# Side-chain replacements in a minibinder against Fra a 1.07

The target was the major strawberry allergen Fra a 1.07, from Fragaria ananassa: MGVFTYETEFTSVIPPPRLYKAFVLDTDNLIPKIAPQAVKSTELVQGDGGVGTIKKIHLGEGSEYSYVKHQIDGLDKDNFVYNYSIIEGDAIGDKVEKISYEIKLVASPSGGSIIKSTSHYHCKGEVEIKEEHVKAGKERAAGLFKIIENYLLGNPDAYN

The starting design was an 85-residue minibinder: GRLTREEIEELFDAALEERARELERVDDPALADSVYFYVALEAALLRQEAARGGVDLEEIDRYLDERFARFRRAAREVAERLRRR

The two are predicted to dock like this:
């Protein structure tokens, strides 16, 4: 069993407190509202939103649509830290047991945020993660931050 | 600028055509599922353009949802076929 670790950074023009409110604290309401084709709804299947909470995120309606489950591993509002794991979903199975993320928002010298992300792929047996899978994950995260940033720029009173 | 409903629909249809060609070339079931998510992100950006332009979001969502559901089913079928190999 191997753990494969990747580090990446994204940038946003939105400062960390505002970005953290949207991306982390209110994400379950925000994302279905601004990207209903990507996420239909989120429900808490365990916990109250704190560490140890398990969310079921519905990617569509009906039994033919998939879901993912996230577990919240860490929250620190004062330091803009959000850690979570993907514990169920299409990416999880006989090859990948879990994918965990450690995310921190840091103030950019230019006035926005640097989003530091570390991912850990917990693979079963001798399985190794292919480069194209890591690239796809990075592109999905970048796209998600882009739709949030675009919403916040177009709605200057939101999450201040 | 501001986009009309027709322009938004055309941009989305073009994005779907490009992603459908990508789906035909995919050789990994997990990546087939990922093509669907890229379409969803593009839809979200176009939906935000619709809101800025005063386009009726219920109408544009109906357009997006119908085509997106079809694309998602196609991507799922590709992923299942690849898993059976």
């Amino acid at each position: 069993m191997g753990v494969f670790t990747y580090e990446t950074e994204f940038t946003s023009v939105i400062p960390p407190p505002r970005l953290y409110k949207a991306f982390v604290l209110d994400t379950d309401n925000l994302i279905p509202k601004i990207a209903p084709q990507a996420v239909k709804s989120t429900e808490l299947v365990q916990g109250d939103g704190g560490v140890g909470t398990i969310k079921k995120i519905h990617l569509g309606e009906g039994s033919e649509y998939s879901y993912v489950k996230h577990q919240i591993d860490g929250l620190d509002k004062d330091n803009f830290v959000y850690n979570y794991s993907i514990i169920e979903g299409d990416a999880i199975g006989d090859k990948v047991e879990k994918i965990s993320y450690e995310i921190k928002l840091v103030a950019s010298p230019s006035g926005g945020s640097i989003i530091k992300s570390t991912s850990h792929y917990h693979c079963k047996g001798e399985v190794e993660i292919k480069e194209e899978h890591v690239k796809a994950g990075k592109e999905r995260a970048a796209g998600l931050f882009k739709i949030i940033e675009n919403y916040l720029l177009g709605n200057p009173d939101a999450y201040n | 600028g501001r986009l009309t409903r027709e322009e938004i629909e055309e941009l989305f249809d073009a994005a779907l055509e490009e992603r459908a060609r990508e789906l035909e070339r995919v050789d990994d079931p997990a990546l087939a599922d990922s093509v669907y998510f890229y379409v969803a992100l593009e839809a979200a950006l176009l939906r935000q353009e619709a809101a800025r332009g005063g386009v009726d979001l219920e109408e544009i969502d109906r357009y997006l949802d119908e085509r997106f559901a079809r694309f998602r089913r196609a991507a799922r079928e590709v992923a299942e076929r690849l898993r059976r190999r």

All structures and outcomes described here were computed, and none was measured experimentally.

The site combined a helical stretch of the target, from Glu132 to Tyr151, with loops around Gln37, Tyr65 and Asp90. The binder laid helix 2 along that stretch, while helix 3 reached the loops at target Gln37 and Tyr65. Each mutant was made from the running best, initially the starting design.

## Arg76Lys

Binder Arg76, in helix 3, only grazed target Glu64 and Ser66. In simulations of the complex, the Arg76Lys mutant bound about as favorably as the running best. Lysine formed a salt bridge with target Glu64, but such pairs often gain little when they compete with water, which may explain the tie. It was not kept.

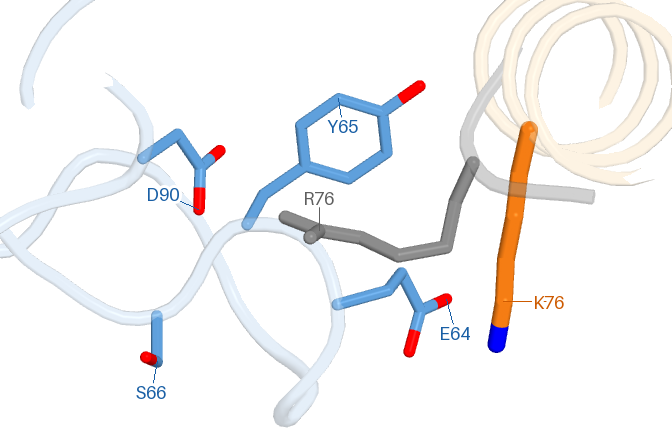
Arg76Lys, with the old side chain in gray, the new one in orange, and target Glu64, Tyr65, Ser66 and Asp90 in blue. Here and below, any dashes link polar atoms that lie close in one sampled model; some don't hold up in repeat predictions, and the text doesn't count them.

## Asp33Tyr

Binder Asp33, in helix 2, lay against another negative residue, target Asp90. With Asp33Tyr, predicted affinity held, and the running best stayed. Tyrosine touched Asp90 without the repulsion, but hydrogen bonds to target His133 and Glu139 disappeared elsewhere, perhaps offsetting that relief.

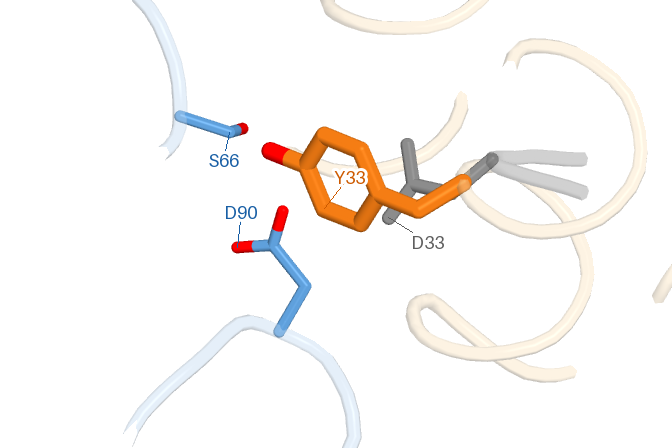
Asp33Tyr beside target Ser66 and Asp90.

## Leu31Ala

Binder Leu31, early in helix 2, rested on target Glu132 and His133. Leu31Ala was expected to lower affinity and was dropped. Alanine made no lasting contact, so its methyl group was probably too short to cover this patch.

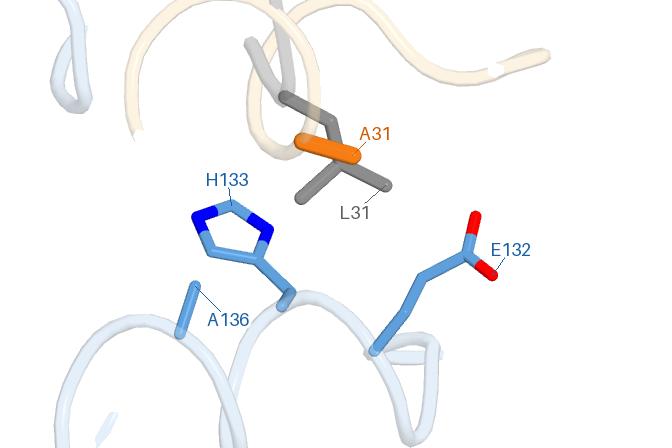
Leu31Ala with target Glu132, His133 and Ala136.

## Leu31Gln

The same leucine, against target Glu132 and His133, was next changed to glutamine. The Leu31Gln mutant was predicted to bind less strongly and was also dropped. Glutamine reached Glu132 but not His133. Together, these mutants suggested a need for nonpolar bulk, since even polar target residues offer carbon surfaces to pack against.

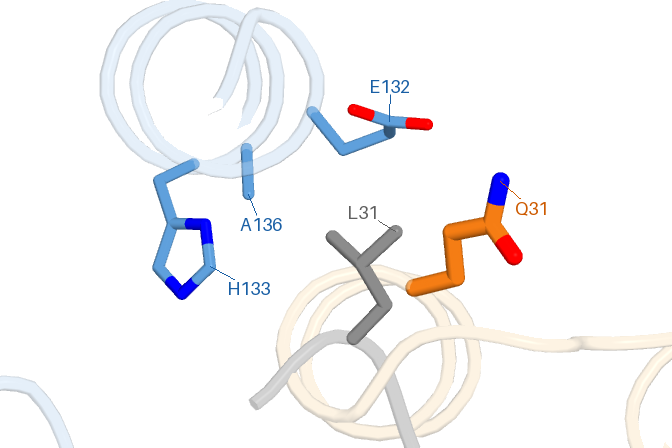
Leu31Gln with target Glu132, His133 and Ala136.

## Leu45Thr

Further along helix 2, binder Leu45 met target Ile147 and Asn150. In the modelled complex, the Leu45Thr mutant bound less favorably than the running best. Threonine scarcely reached Ile147. Being shorter, more polar and less suited to helices, it probably gave up useful packing, and leucine stayed.

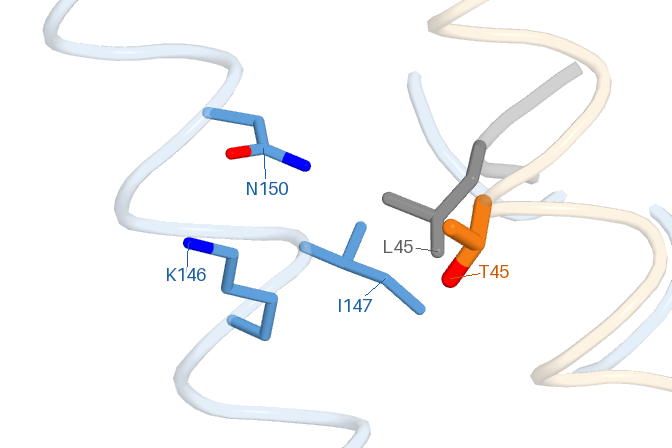
Leu45Thr near target Lys146, Ile147 and Asn150.

## Arg72Gln

Binder Arg72, in helix 3, lay on target Tyr65 and hydrogen-bonded to Ser66. As a result of Arg72Gln, computed affinity decreased. Glutamine instead touched target Glu61 and bonded to its backbone, apparently a poor substitute for a long, charged side chain at this acidic loop. Arginine was retained.

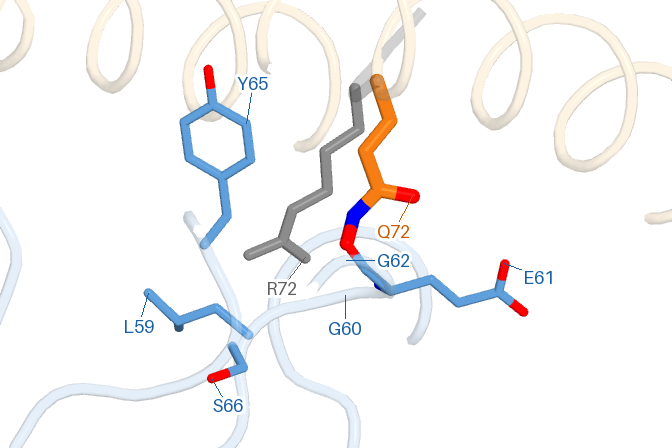
Arg72Gln among target Glu61, Gly62, Tyr65 and Ser66.

## Ala30Gln and Tyr38Met

In helix 2, binder Ala30 grazed target His133, while binder Tyr38 covered target Glu139 and Arg140 and hydrogen-bonded to the former. Ala30Gln with Tyr38Met was expected to raise affinity, and this mutant became the running best.

Glutamine bonded to the backbone of target Asp90 and touched both it and Ala91. Methionine preserved the tyrosine's packing without its hydrogen bond. Either the added reach or the more flexible nonpolar side chain could have helped, but neither replacement was tested alone.

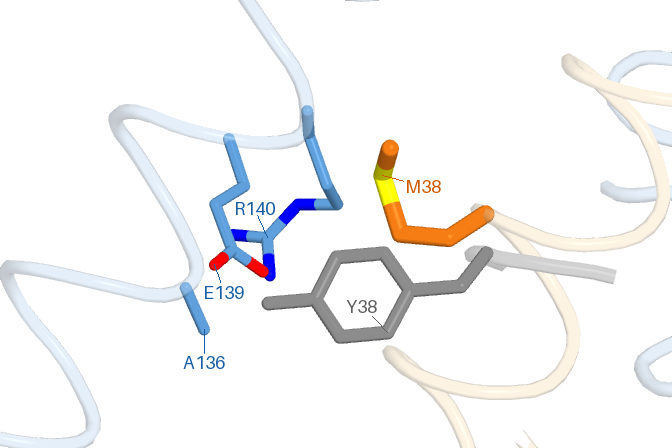
Tyr38Met against target Ala136, Glu139 and Arg140.

## Tyr36Asn

In the new running best, Tyr36 of helix 2 touched target Gly62 and bonded to its backbone. The Tyr36Asn mutant was predicted to bind more strongly and was carried forward. Asparagine made no persistent target contact here, so the contacts did not explain the gain.

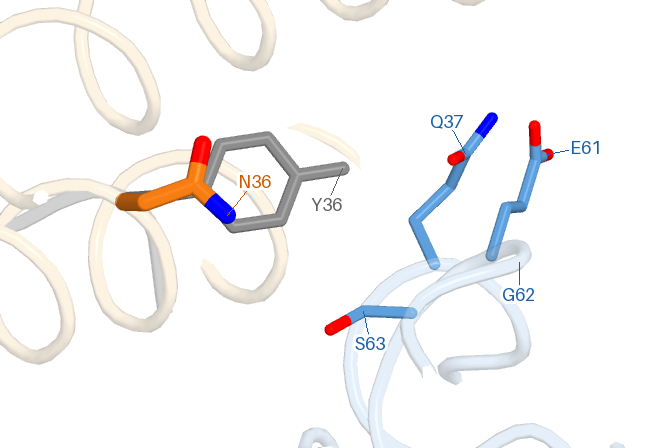
Tyr36Asn near target Gln37, Glu61, Gly62 and Ser63.

## Arg52Leu and Phe68Gln

Binder Arg52, late in helix 2, hydrogen-bonded to target Asn150, and binder Phe68, in helix 3, leaned on target Gln37. In simulations, the mutant carrying Arg52Leu and Phe68Gln bound about as favorably as the running best. Leucine lost touch with the target, while glutamine bonded to the Gln37 backbone. Loss and gain may have balanced, and neither replacement was kept.

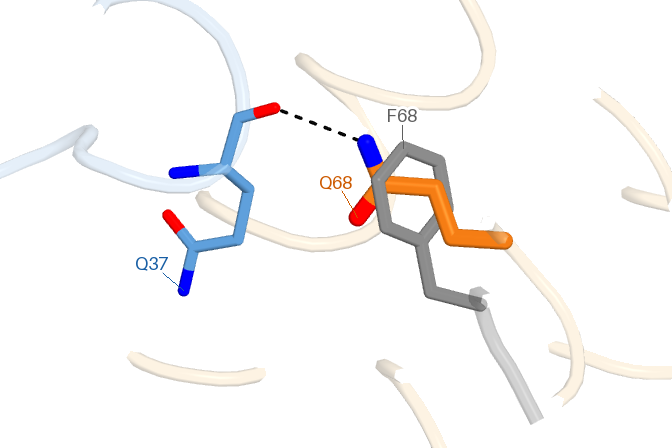
Phe68Gln beside target Gln37.

## Asp65Ser and Ala74Ile

In helix 3, binder Asp65 hydrogen-bonded to target Gln37, whereas binder Ala74 had no regular partner on the target. With Asp65Ser and Ala74Ile, predicted affinity decreased, and the pair was discarded. Serine bonded to target Glu61 instead, isoleucine stayed off the interface, and helix 2 lost some contact with target Asn150 and Tyr151. This mutant alone could not assign the cost to either replacement.

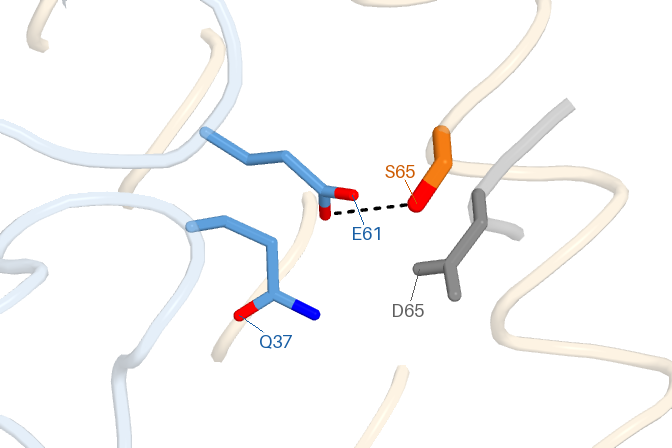
Asp65Ser with target Gln37 and Glu61.

## Phe37Asp and Asp65Glu

Binder Phe37, in helix 2, nestled among target Ala38, Arg140 and Leu144, while binder Asp65 bonded to target Gln37. Phe37Asp with Asp65Glu was expected to lower affinity and was not kept. The new aspartate formed a salt bridge with Arg140, the glutamate only brushed target Lys40, and the binder shifted position. Losing an aromatic ring from a partly nonpolar patch was a plausible cause, though it was not isolated.

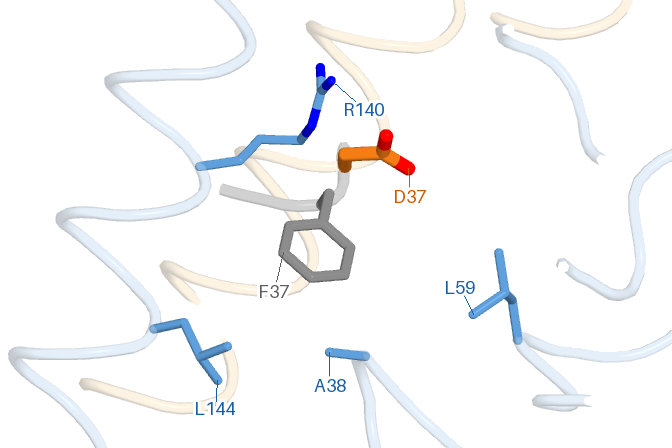
Phe37Asp among target Ala38, Leu59, Arg140 and Leu144.

## Gln30Phe and Arg83Asn

Binder Gln30 bonded to the backbone of target Asp90 and touched Ala91 and His133. Binder Arg83, in helix 3, formed a salt bridge with Asp90. The mutant with Gln30Phe and Arg83Asn was predicted to bind about as strongly and was set aside. Phenylalanine spread as far as target Ala136 and Arg140, and asparagine bonded to target Glu64. The broader packing may only have repaid the lost polar interactions.

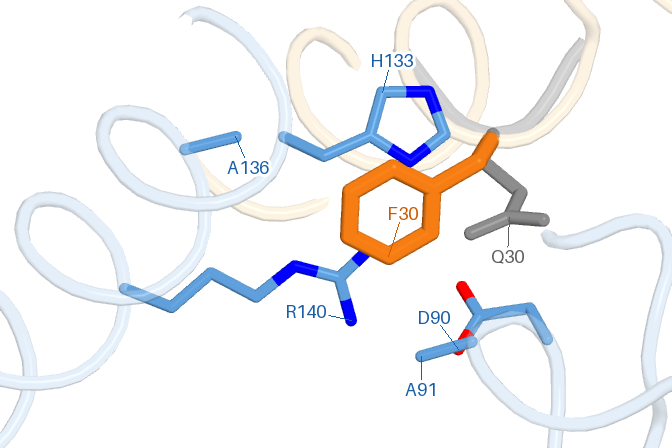
Gln30Phe with target Asp90, Ala91, His133, Ala136 and Arg140.

## Leu45Tyr and Arg52Gln

Binder Leu45 lay against target Lys146, Ile147 and Asn150, and binder Arg52 bonded to that asparagine. Modelled with Leu45Tyr and Arg52Gln, the binder bound about as favorably as the running best, which stayed. Tyrosine kept the leucine's partners, and glutamine kept the bond to the Asn150 backbone. Position 45 thus seemed to tolerate a larger side chain better than a smaller one.

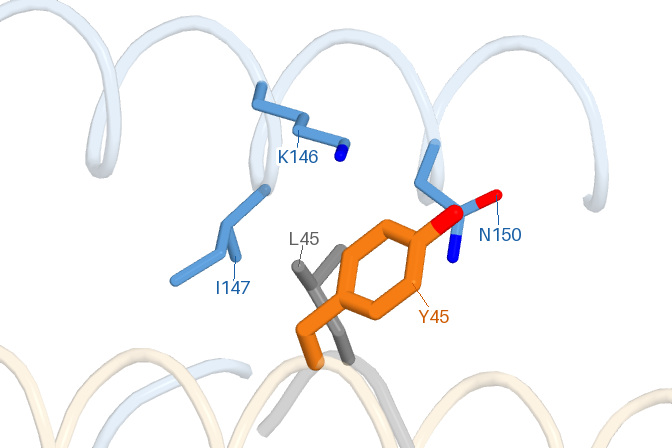
Leu45Tyr against target Lys146, Ile147 and Asn150.

## Asp65Ser

Binder Asp65, hydrogen-bonded to target Gln37, was now changed alone. With Asp65Ser, computed affinity held, and the running best was unchanged. Serine had no lasting target contact, so the bond appeared dispensable. The earlier loss therefore probably involved Ala74Ile, by itself or in combination with the serine.

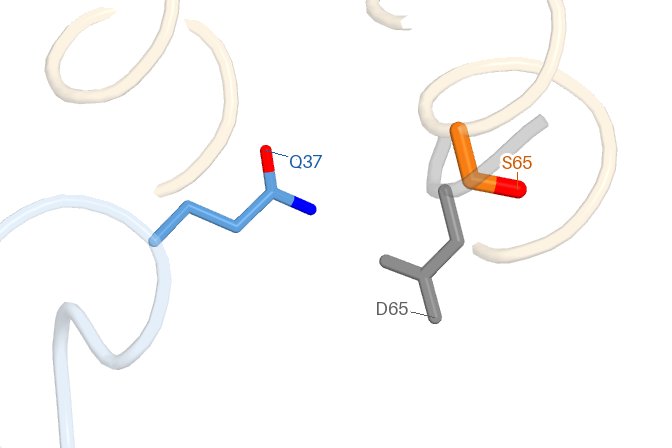
Asp65Ser near target Gln37.

## Gln30Asp

Binder Gln30 linked the backbone of target Asp90 with Ala91 and His133. Gln30Asp was expected to leave affinity intact and was not adopted. Aspartate hydrogen-bonded to target Tyr65 but approached the like charge of Asp90. New contacts elsewhere, including a salt bridge from binder Asp28 to target Lys95, may have compensated.

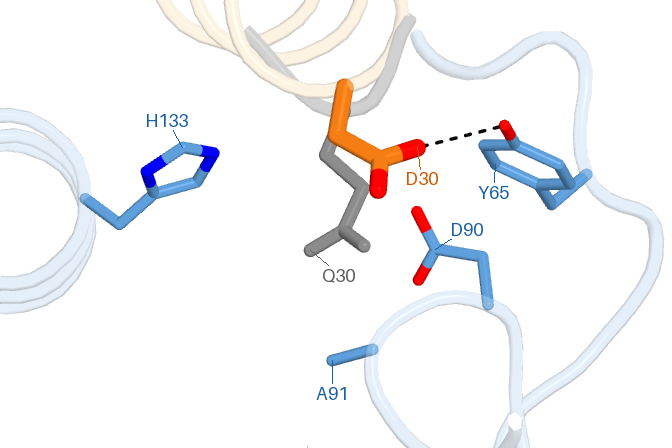
Gln30Asp with target Tyr65, Asp90, Ala91 and His133.

## Asp33Tyr in the updated binder

Binder Asp33 still sat near the negative charge of target Asp90. The Asp33Tyr mutant was again predicted to bind about as strongly and was not kept. Tyrosine rested on Asp90, but the binder shifted and its Ser34 lost a hydrogen bond to target Arg140. Relieving the repulsion this way seemed to bring no net benefit.

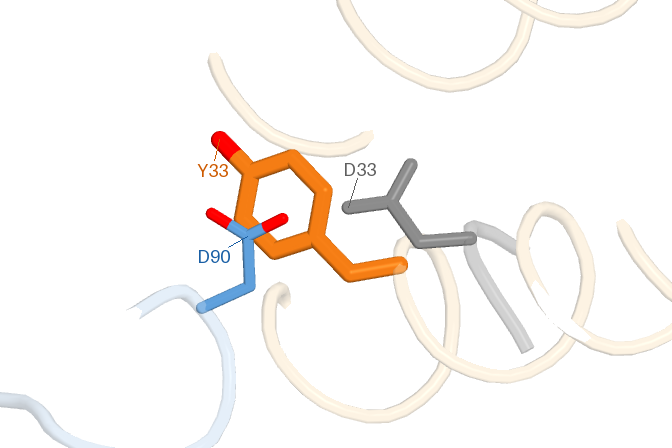
Asp33Tyr beside target Asp90.

## Ala43Tyr

Binder Ala43, in helix 2, made no sustained target contact in the running best. In simulations, the Ala43Tyr mutant bound slightly more favorably and became the running best. Tyrosine reached target Gln37, while binder Asn36 and Phe37 gained contacts with target Glu61 and Gly62, respectively. Fuller coverage of these loops may account for the small gain.

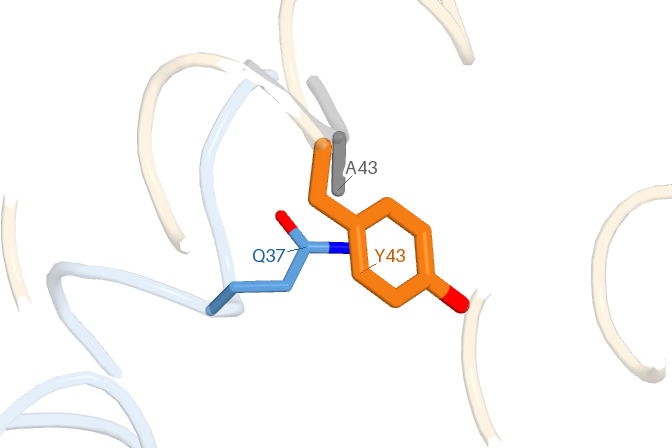
Ala43Tyr beside target Gln37.

## Leu41Val

Binder Leu41, midway along helix 2, touched target Arg140, Gly143, Leu144 and Ile147. With Leu41Val, predicted affinity held, and leucine stayed. Valine retained only Gly143 and Ile147, but binder Phe37 and Ala44 picked up target Leu144 and Ile147, respectively, perhaps making up for the smaller side chain.

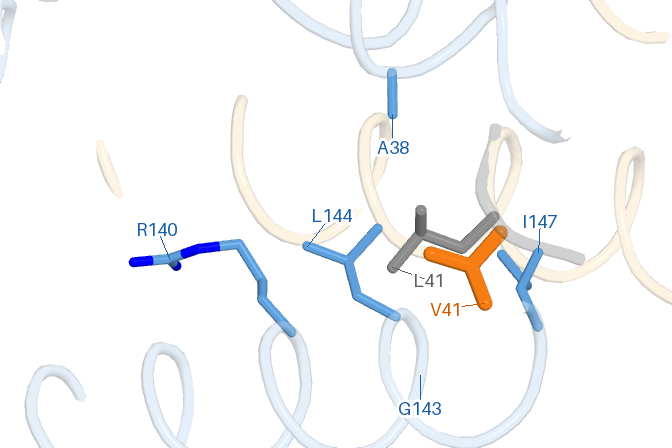
Leu41Val among target Ala38, Arg140, Gly143, Leu144 and Ile147.

## Ala30Gln, Tyr36Asn, Tyr38Met and Ala43Tyr together

The overall best design carried these four replacements. It was predicted to bind far more favorably than the starting design, with a confidently modelled interface.

Its sequence was: GRLTREEIEELFDAALEERARELERVDDPQLADSVNFMVALEYALLRQEAARGGVDLEEIDRYLDERFARFRRAAREVAERLRRR

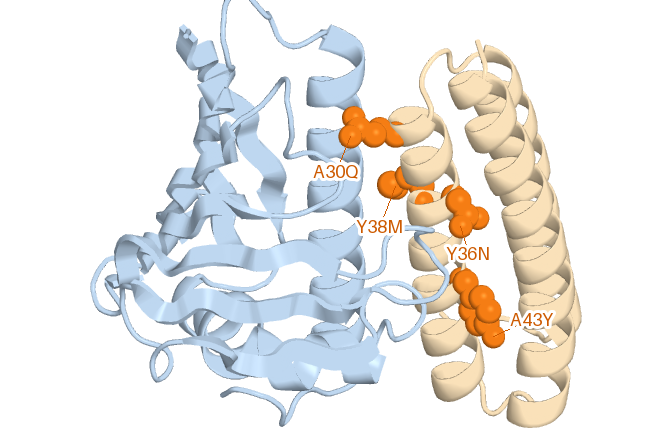
The final complex, with the target in pale blue, the binder in pale orange and side chains that differ from the start as orange spheres.

## What the target wanted from a binder

The predictions favored a largely nonpolar face on helix 2, with binder Leu31, Phe37, Met38, Leu41 and Leu45 following the target from Glu132 to Asn150. Position 31 did best with leucine, position 45 accepted leucine or tyrosine, and position 41 tolerated valine. Polar side chains bordered this face: binder Ser34 bonded to target Arg140, and binder Gln48 and Arg52 to target Asn150, although Arg52 appeared replaceable.

The predictions also favored glutamine at binder position 30 together with methionine at 38. Facing the target's loops, they preferred asparagine over tyrosine at 36, arginine over glutamine at 72 and, slightly, tyrosine over alanine at 43. In the final model, binder Asn36 bonded to the backbone of target Glu61 and Gly62, and binder Arg72 formed a salt bridge with Glu61.

The changes to avoid were alanine or glutamine at 31, threonine at 45 and, less certainly, aspartate at 37 and isoleucine at 74. A new salt bridge or the removal of a like-charge pair did not by itself ensure higher predicted affinity.